Substitutions in a minibinder against a cupin domain protein

The target is a cupin domain protein from Rhodobacterales.

Target sequence: MPYPDFITAFPSIDVPFPDDVVQTAVVKSEHGLVAFFTFPKDMELPTHAHGAQWGTVVEGEIELTIGGETKIYKAGDSYSIPAGVEHGALIKAGTRVIDAFEEADRYALKG

Starting binder sequence: NRPSVPEAELERYGRLFDRKMAEGRKGEAIYYQIVDEIVRKHPEIEEEDIEEAVIKEFAEHFGAG

Backbone model:
Amino acid sequence: MPYPDFITAFPSIDVPFPDDVVQTAVVKSEHGLVAFFTFPKDMELPTHAHGAQWGTVVEGEIELTIGGETKIYKAGDSYSIPAGVEHGALIKAGTRVIDAFEEADRYALKG
Amino acid sequence: NRPSVPEAELERYGRLFDRKMAEGRKGEAIYYQIVDEIVRKHPEIEEEDIEEAVIKEFAEHFGAG
Repeated sequence: MPYPDFITAFPSIDVPFPDDVVQTAVVKSEHGLVAFFTFPKDMELPTHAHGAQWGTVVEGEIELTIGGETKIYKAGDSYSIPAGVEHGALIKAGTRVIDAFEEADRYALKG
Repeated sequence: NRPSVPEAELERYGRLFDRKMAEGRKGEAIYYQIVDEIVRKHPEIEEEDIEEAVIKEFAEHFGAG
């Protein structure tokens, strides 16, 4: 089930990809940023690190490697990634997640 | 044995992406510009493969997820 219209109306991230790779909607404050992601196609997110992140799988499946440990996360599962811990993911087509980032200015927004 | 974008070339485009982002250029616009340039330079490489390689390289620099 897609996100409701009032969520998709939030500002989008200025991602360096076509819209069919990832769709984004963001709410930010001085304390952090919450992003609603949709991945229409299979996607690989290479290993990287940043400030702390929490997320939950709303629909679909992510094979997430955190600090060298790999697990499969499905709808209803959540993950917590401490600041500076390397992580990467294999994301199955049709996956939707909600991620929260402690770094409020992590992403530039469109418009 | 499909031809692919040389790794060293992708790394240079990744650094170019970083510079253009620092200059305030829009990320999606940079993507299309760089893909178009590689397509012109490498007629022997399938455009879909160029797109996939650029997406992977930019995901690494952008730190998505």

All structures and changes in binding described here are computational predictions, not experimental observations.

1. What does F58L do, given that the binder's Phe58, in helix 3, rests against target Pro16? The candidate ranks about level with the starting design, so Phe58 stays. Leucine also reaches Pro16, which suggests that a nonpolar side chain can cover this proline without being aromatic.

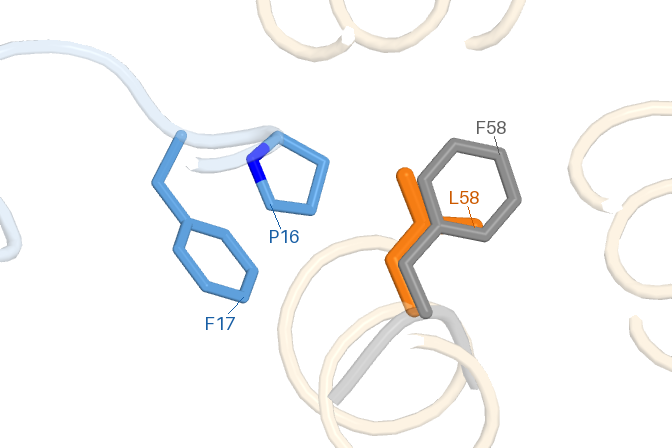
F58L beside target Pro16 and Phe17, with the old side chain in gray, the new one in orange and target residues in blue. Only one of the repeated predictions is pictured each time, with dashes for its possible hydrogen bonds; the text follows the consensus of the predictions, so the two can differ.

2. The binder's loop residue Gly63 makes backbone hydrogen bonds to target His48 and Arg106, so how does G63A fare? The ranking hardly moves, and glycine remains. Ala63 keeps the bond to Arg106 and lies against His48. Binder Phe58 and Phe62 gain nonpolar contacts, while binder Ala59 loses its own and Lys56 loses a salt bridge to target Glu44. These shifts may cancel out.

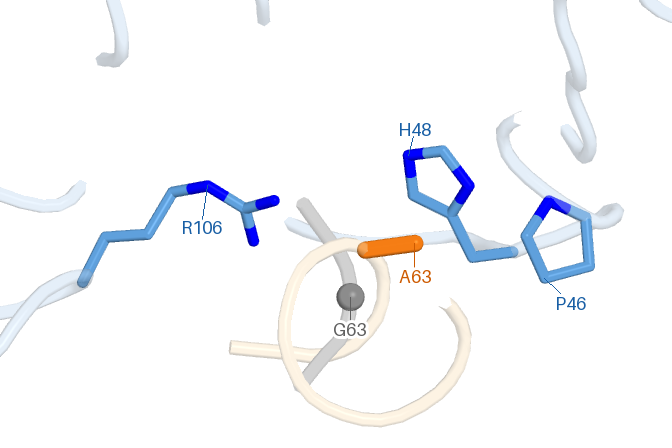
G63A with target Pro46, His48 and Arg106.

3. What follows from K26I, at a binder loop position where lysine only grazes target Asp14? This candidate ranks far lower and is dropped. It cannot be placed reliably on the target, and the slight original contact does not explain so large a fall.

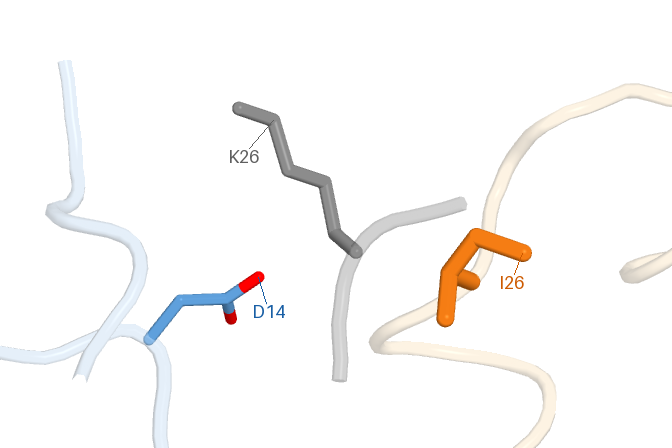
K26I laid onto the earlier design's pose, near target Asp14.

4. Binder Ala64, in the terminal loop, hydrogen-bonds through its backbone to target His48. How does A64L compare? It ranks far higher and becomes the best design so far. Leu64 settles against target Val22, Phe37, Met43 and Leu45. Binder Gly65 also gains backbone hydrogen bonds to target His48 and His50, and binder Phe58 meets target Phe17. Leucine probably fills a hydrophobic pocket that alanine is too short to reach.

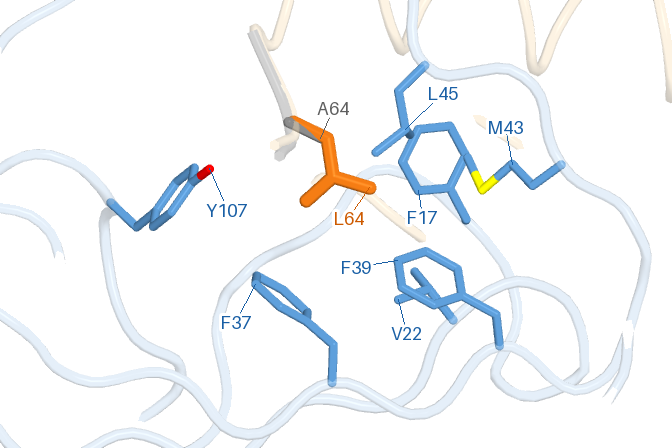
A64L among target Val22, Phe37, Phe39, Met43 and Leu45.

5. What happens with F62S, when the binder's loop residue Phe62 touches target Ile13, Asp14, Val15, Pro16 and Tyr107? The result ranks far lower than the best design so far, and Phe62 is retained. Of those partners, serine keeps only Pro16. A new backbone hydrogen bond from binder Gly65 to target Gln53 apparently cannot make up for uncovering a broad, mostly nonpolar surface.

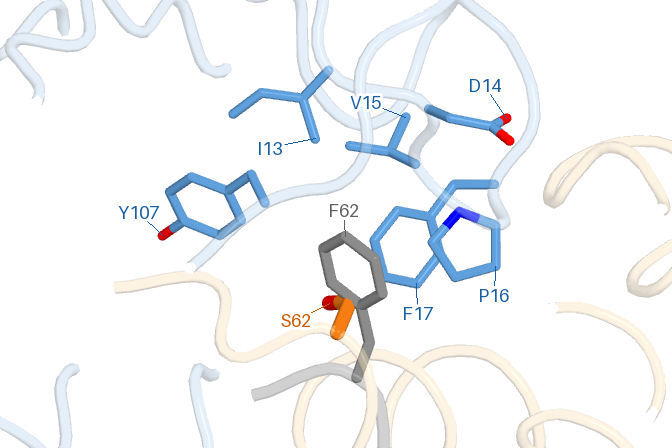
F62S with target Ile13 through Phe17 and Tyr107.

6. In binder helix 2, Gly27 forms a backbone hydrogen bond with target Asp14. Where does G27A rank? It ranks higher, and the substitution is carried forward. Ala27 preserves the bond and nestles against target Asp14, Val15 and Pro16. Binder Glu28 gains a backbone bond to Asp14, though binder Phe58 parts from target Phe17. The added methyl group likely fills a small gap, and may also steady the helix.

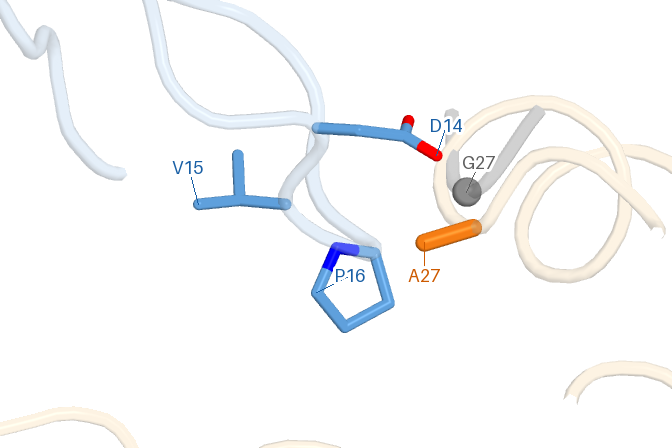
G27A next to target Asp14, Val15 and Pro16.

7. How does I55V affect binder helix 3, where Ile55 contacts target Phe17 and Val21? Valine ranks higher and joins the best design so far. It touches the same target residues, so the contacts do not explain the gain. The shorter branched side chain may simply fit more comfortably.

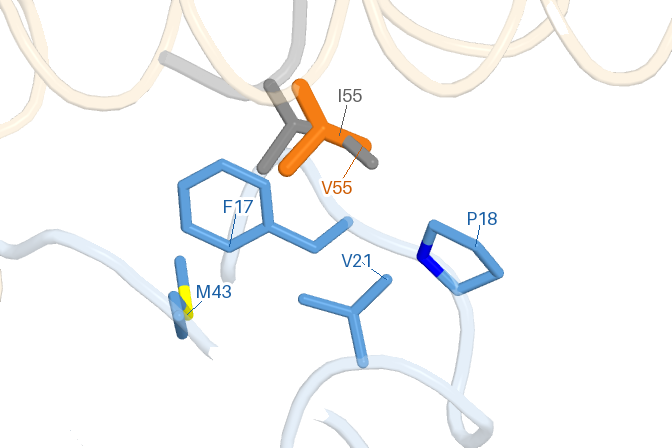
I55V with target Phe17, Pro18, Val21 and Met43.

8. Tyr32, in binder helix 2, at this stage only brushes target Pro18. What comes of Y32I? The rank is essentially unchanged, and tyrosine stays. Ile32 has no lasting contact with the target, suggesting that the light touch of the ring contributes little in this design.

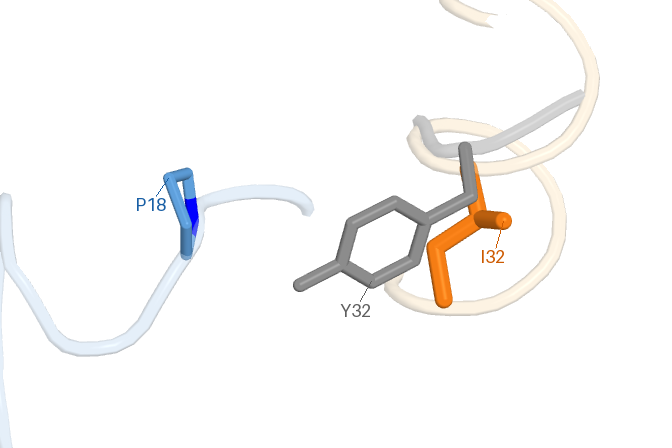
Y32I near target Pro18.

9. What is the effect of F58R, which replaces the binder's helix 3 phenylalanine lying on target Pro16? The candidate ranks far lower and is set aside. Arg58 reaches both Pro16 and Phe17 of the target, while binder Glu28 loses its backbone bond to target Asp14. Since leucine is tolerated here, the likely problem is the cost of putting a charged group against a nonpolar surface.

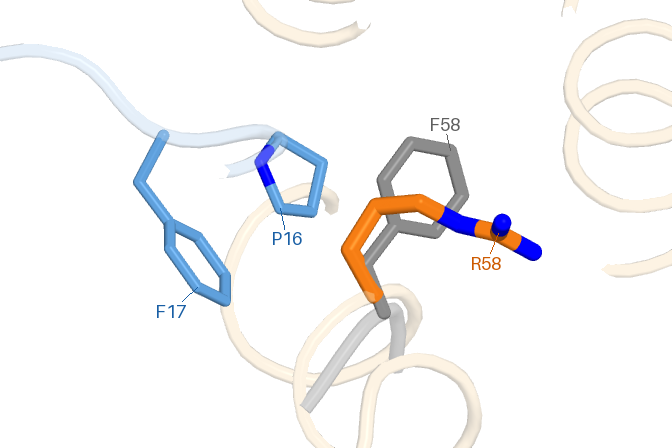
F58R alongside target Pro16 and Phe17.

10. Binder Ala27, in helix 2, sits against target Asp14, Val15 and Pro16, with a backbone bond to Asp14. How does A27I do? It ranks far lower, leaving alanine in place. The prediction gives no dependable arrangement of the complex. A bulky, branched side chain plausibly cannot fit where the helix comes so close to the target loop.

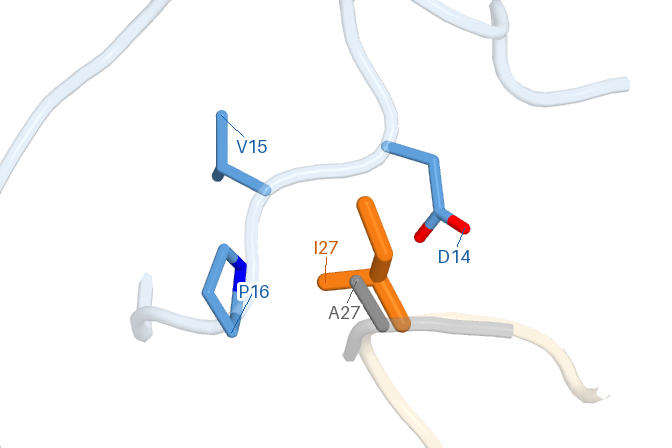
A27I superimposed on the earlier design's pose, with target Asp14, Val15 and Pro16.

11. In binder helix 2, Glu28 makes backbone hydrogen bonds to target Asp14 and Val15 and a salt bridge to target Lys110, and lies near the negative charges of target Asp14 and Asp19. What does E28N bring? The candidate ranks higher and is now the best design so far. Asn28 keeps the backbone bonds, still touches Lys110, and adds hydrogen bonds from its side chain to the backbone of target Val15 and Phe17. Binder Tyr31 and Tyr32 gain contacts with target Phe17 and Pro18, respectively. The amide's new bonds and the relief from charge repulsion probably outweigh the lost salt bridge.

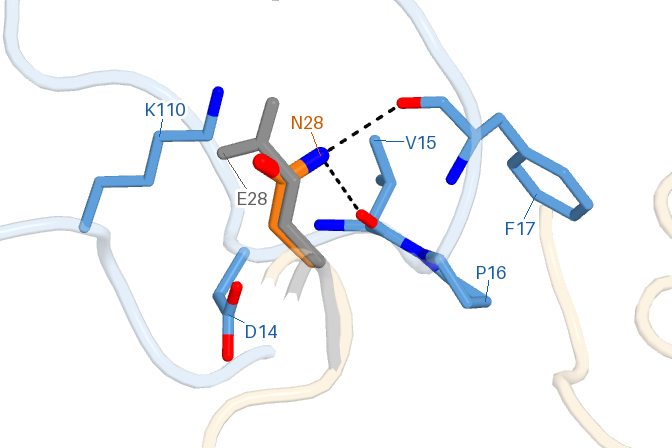
E28N with target Asp14 through Phe17 and Lys110.

12. How does F62S fare in this later design, where the binder's loop phenylalanine covers target Val15, Pro16 and Tyr107? Once again it ranks far lower and is discarded. Ser62 touches target Pro16 and Phe17, and binder Leu64 loses contact with target Phe39. The gains elsewhere do not seem to remove the need for a large nonpolar group here.

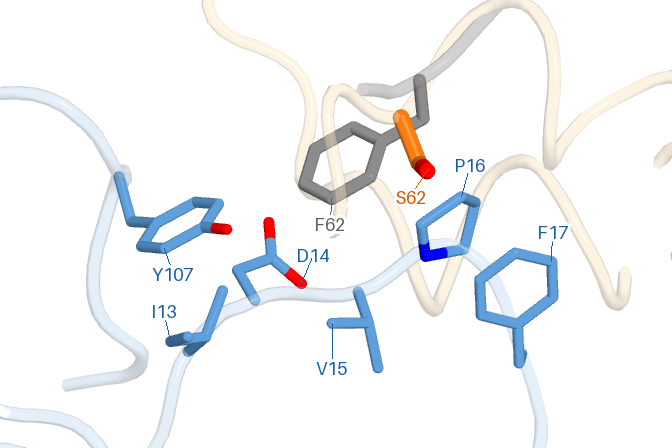
F62S shown against target Ile13 through Phe17 and Tyr107.

13. Ala59, in binder helix 3, meets target Phe17 and Pro46, so what results from A59G? Glycine ranks far lower, and alanine is kept. Gly59 makes only faint contact with either residue. Removing the methyl group likely leaves a gap, and glycine's flexibility may also destabilize the helix.

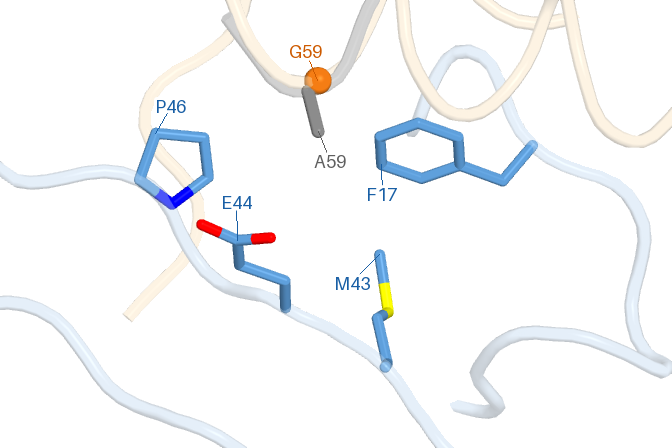
A59G near target Phe17, Met43, Glu44 and Pro46.

14. Where does Y31M place, given that Tyr31 in binder helix 2 lies along target Pro16, Phe17 and Pro18? It ranks far lower and is not adopted. No trustworthy bound structure emerges, so the new contacts are unknown. Aromatic rings often stack well on prolines, and flexible methionine may be a poor replacement for that flat surface.

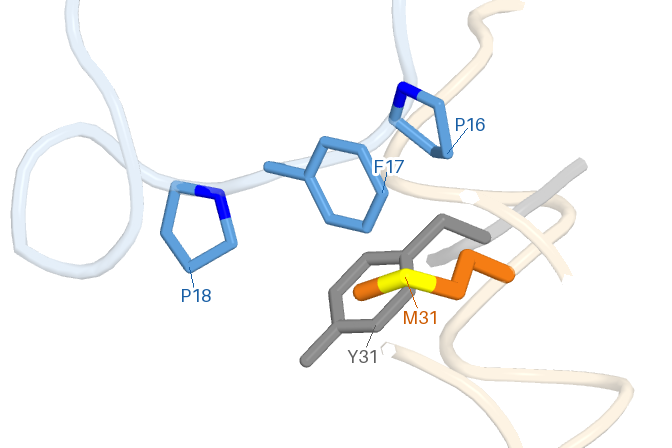
Y31M with target Pro16, Phe17 and Pro18.

15. Binder Glu60, in helix 3, leans on target Pro46. Does the charge reversal E60K change the ranking? The two designs rank about the same, and glutamate stays. Lys60 only skims Pro46, which suggests that neither this contact nor the sign of the charge matters much.

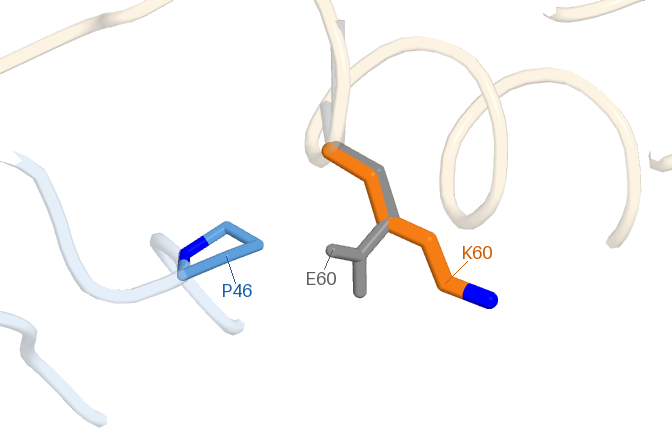
E60K beside target Pro46.

16. What does A27G do now, with Ala27 in binder helix 2 still bonded to target Asp14 and touching Asp14, Val15 and Pro16? The return to glycine ranks far lower, so Ala27 remains. Gly27 retains only the backbone bond. Neighboring Asn28 loses its backbone bond to target Asp14 and its side-chain bonds to target Val15 and Phe17, although binder Phe62 and Leu64 pick up target Ile13 and Met43, respectively. Alanine appears both to fill space and to hold its neighbor in position.

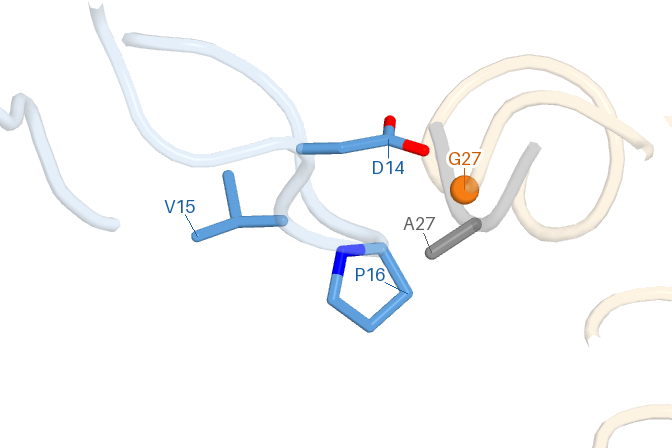
A27G with target Asp14, Val15 and Pro16.

17. Asn28, in binder helix 2, hydrogen-bonds to target Asp14, Val15 and Phe17 and touches target Lys110. How does N28K compare? Lysine ranks lower and is not carried forward. Its backbone bonds persist and it forms a salt bridge with target Asp19, but it sits near the like charge of Lys110 and lacks the amide's bonds. Binder Tyr32 also loses target Pro18. As with glutamate, a salt bridge seems worth less here than a neutral side chain that bonds to the target's backbone.

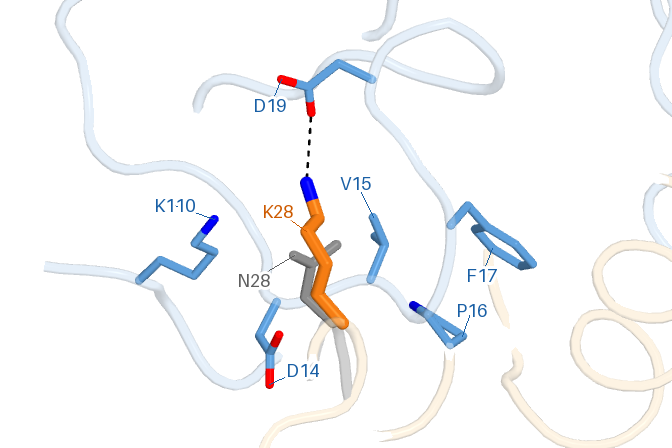
N28K among target Asp14 through Phe17, Asp19 and Lys110.

The best design overall carries G27A+E28N+I55V+A64L. It ranks far higher than the starting design, and its interface is predicted with confidence.

Final binder sequence: NRPSVPEAELERYGRLFDRKMAEGRKANAIYYQIVDEIVRKHPEIEEEDIEEAVVKEFAEHFGLG

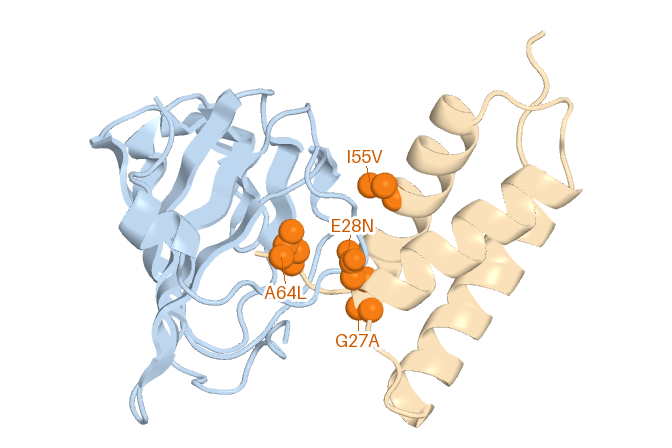
The whole final complex, with the target in pale blue, the binder in pale orange and the side chains that differ from the start as orange spheres.

The predictions favor a binder that wraps the target loop from Asp14 to Pro18 and fills the nearby hydrophobic pocket. In binder helix 2, that means alanine at 27, where glycine seems too small and isoleucine too large, a neutral amide at 28 to bond with the target's backbone, and an aromatic ring at 31. Helix 3 does best with compact valine at 55, a nonpolar residue such as phenylalanine or leucine at 58, and alanine at 59. In the binder's terminal loop, Phe62 covers target Val15, Pro16 and Tyr107, and Leu64 fills the pocket around target Val22, Phe37, Phe39 and Leu45, while binder Gly63 and Gly65 supply backbone hydrogen bonds.

Binder positions 32, 60 and 63 tolerate the substitutions tried. The predictions disfavor a charge of either sign at 28, arginine at 58, methionine at 31, smaller side chains at 59, 62 or 64, and isoleucine in place of Lys26, even though that lysine has little contact with the target.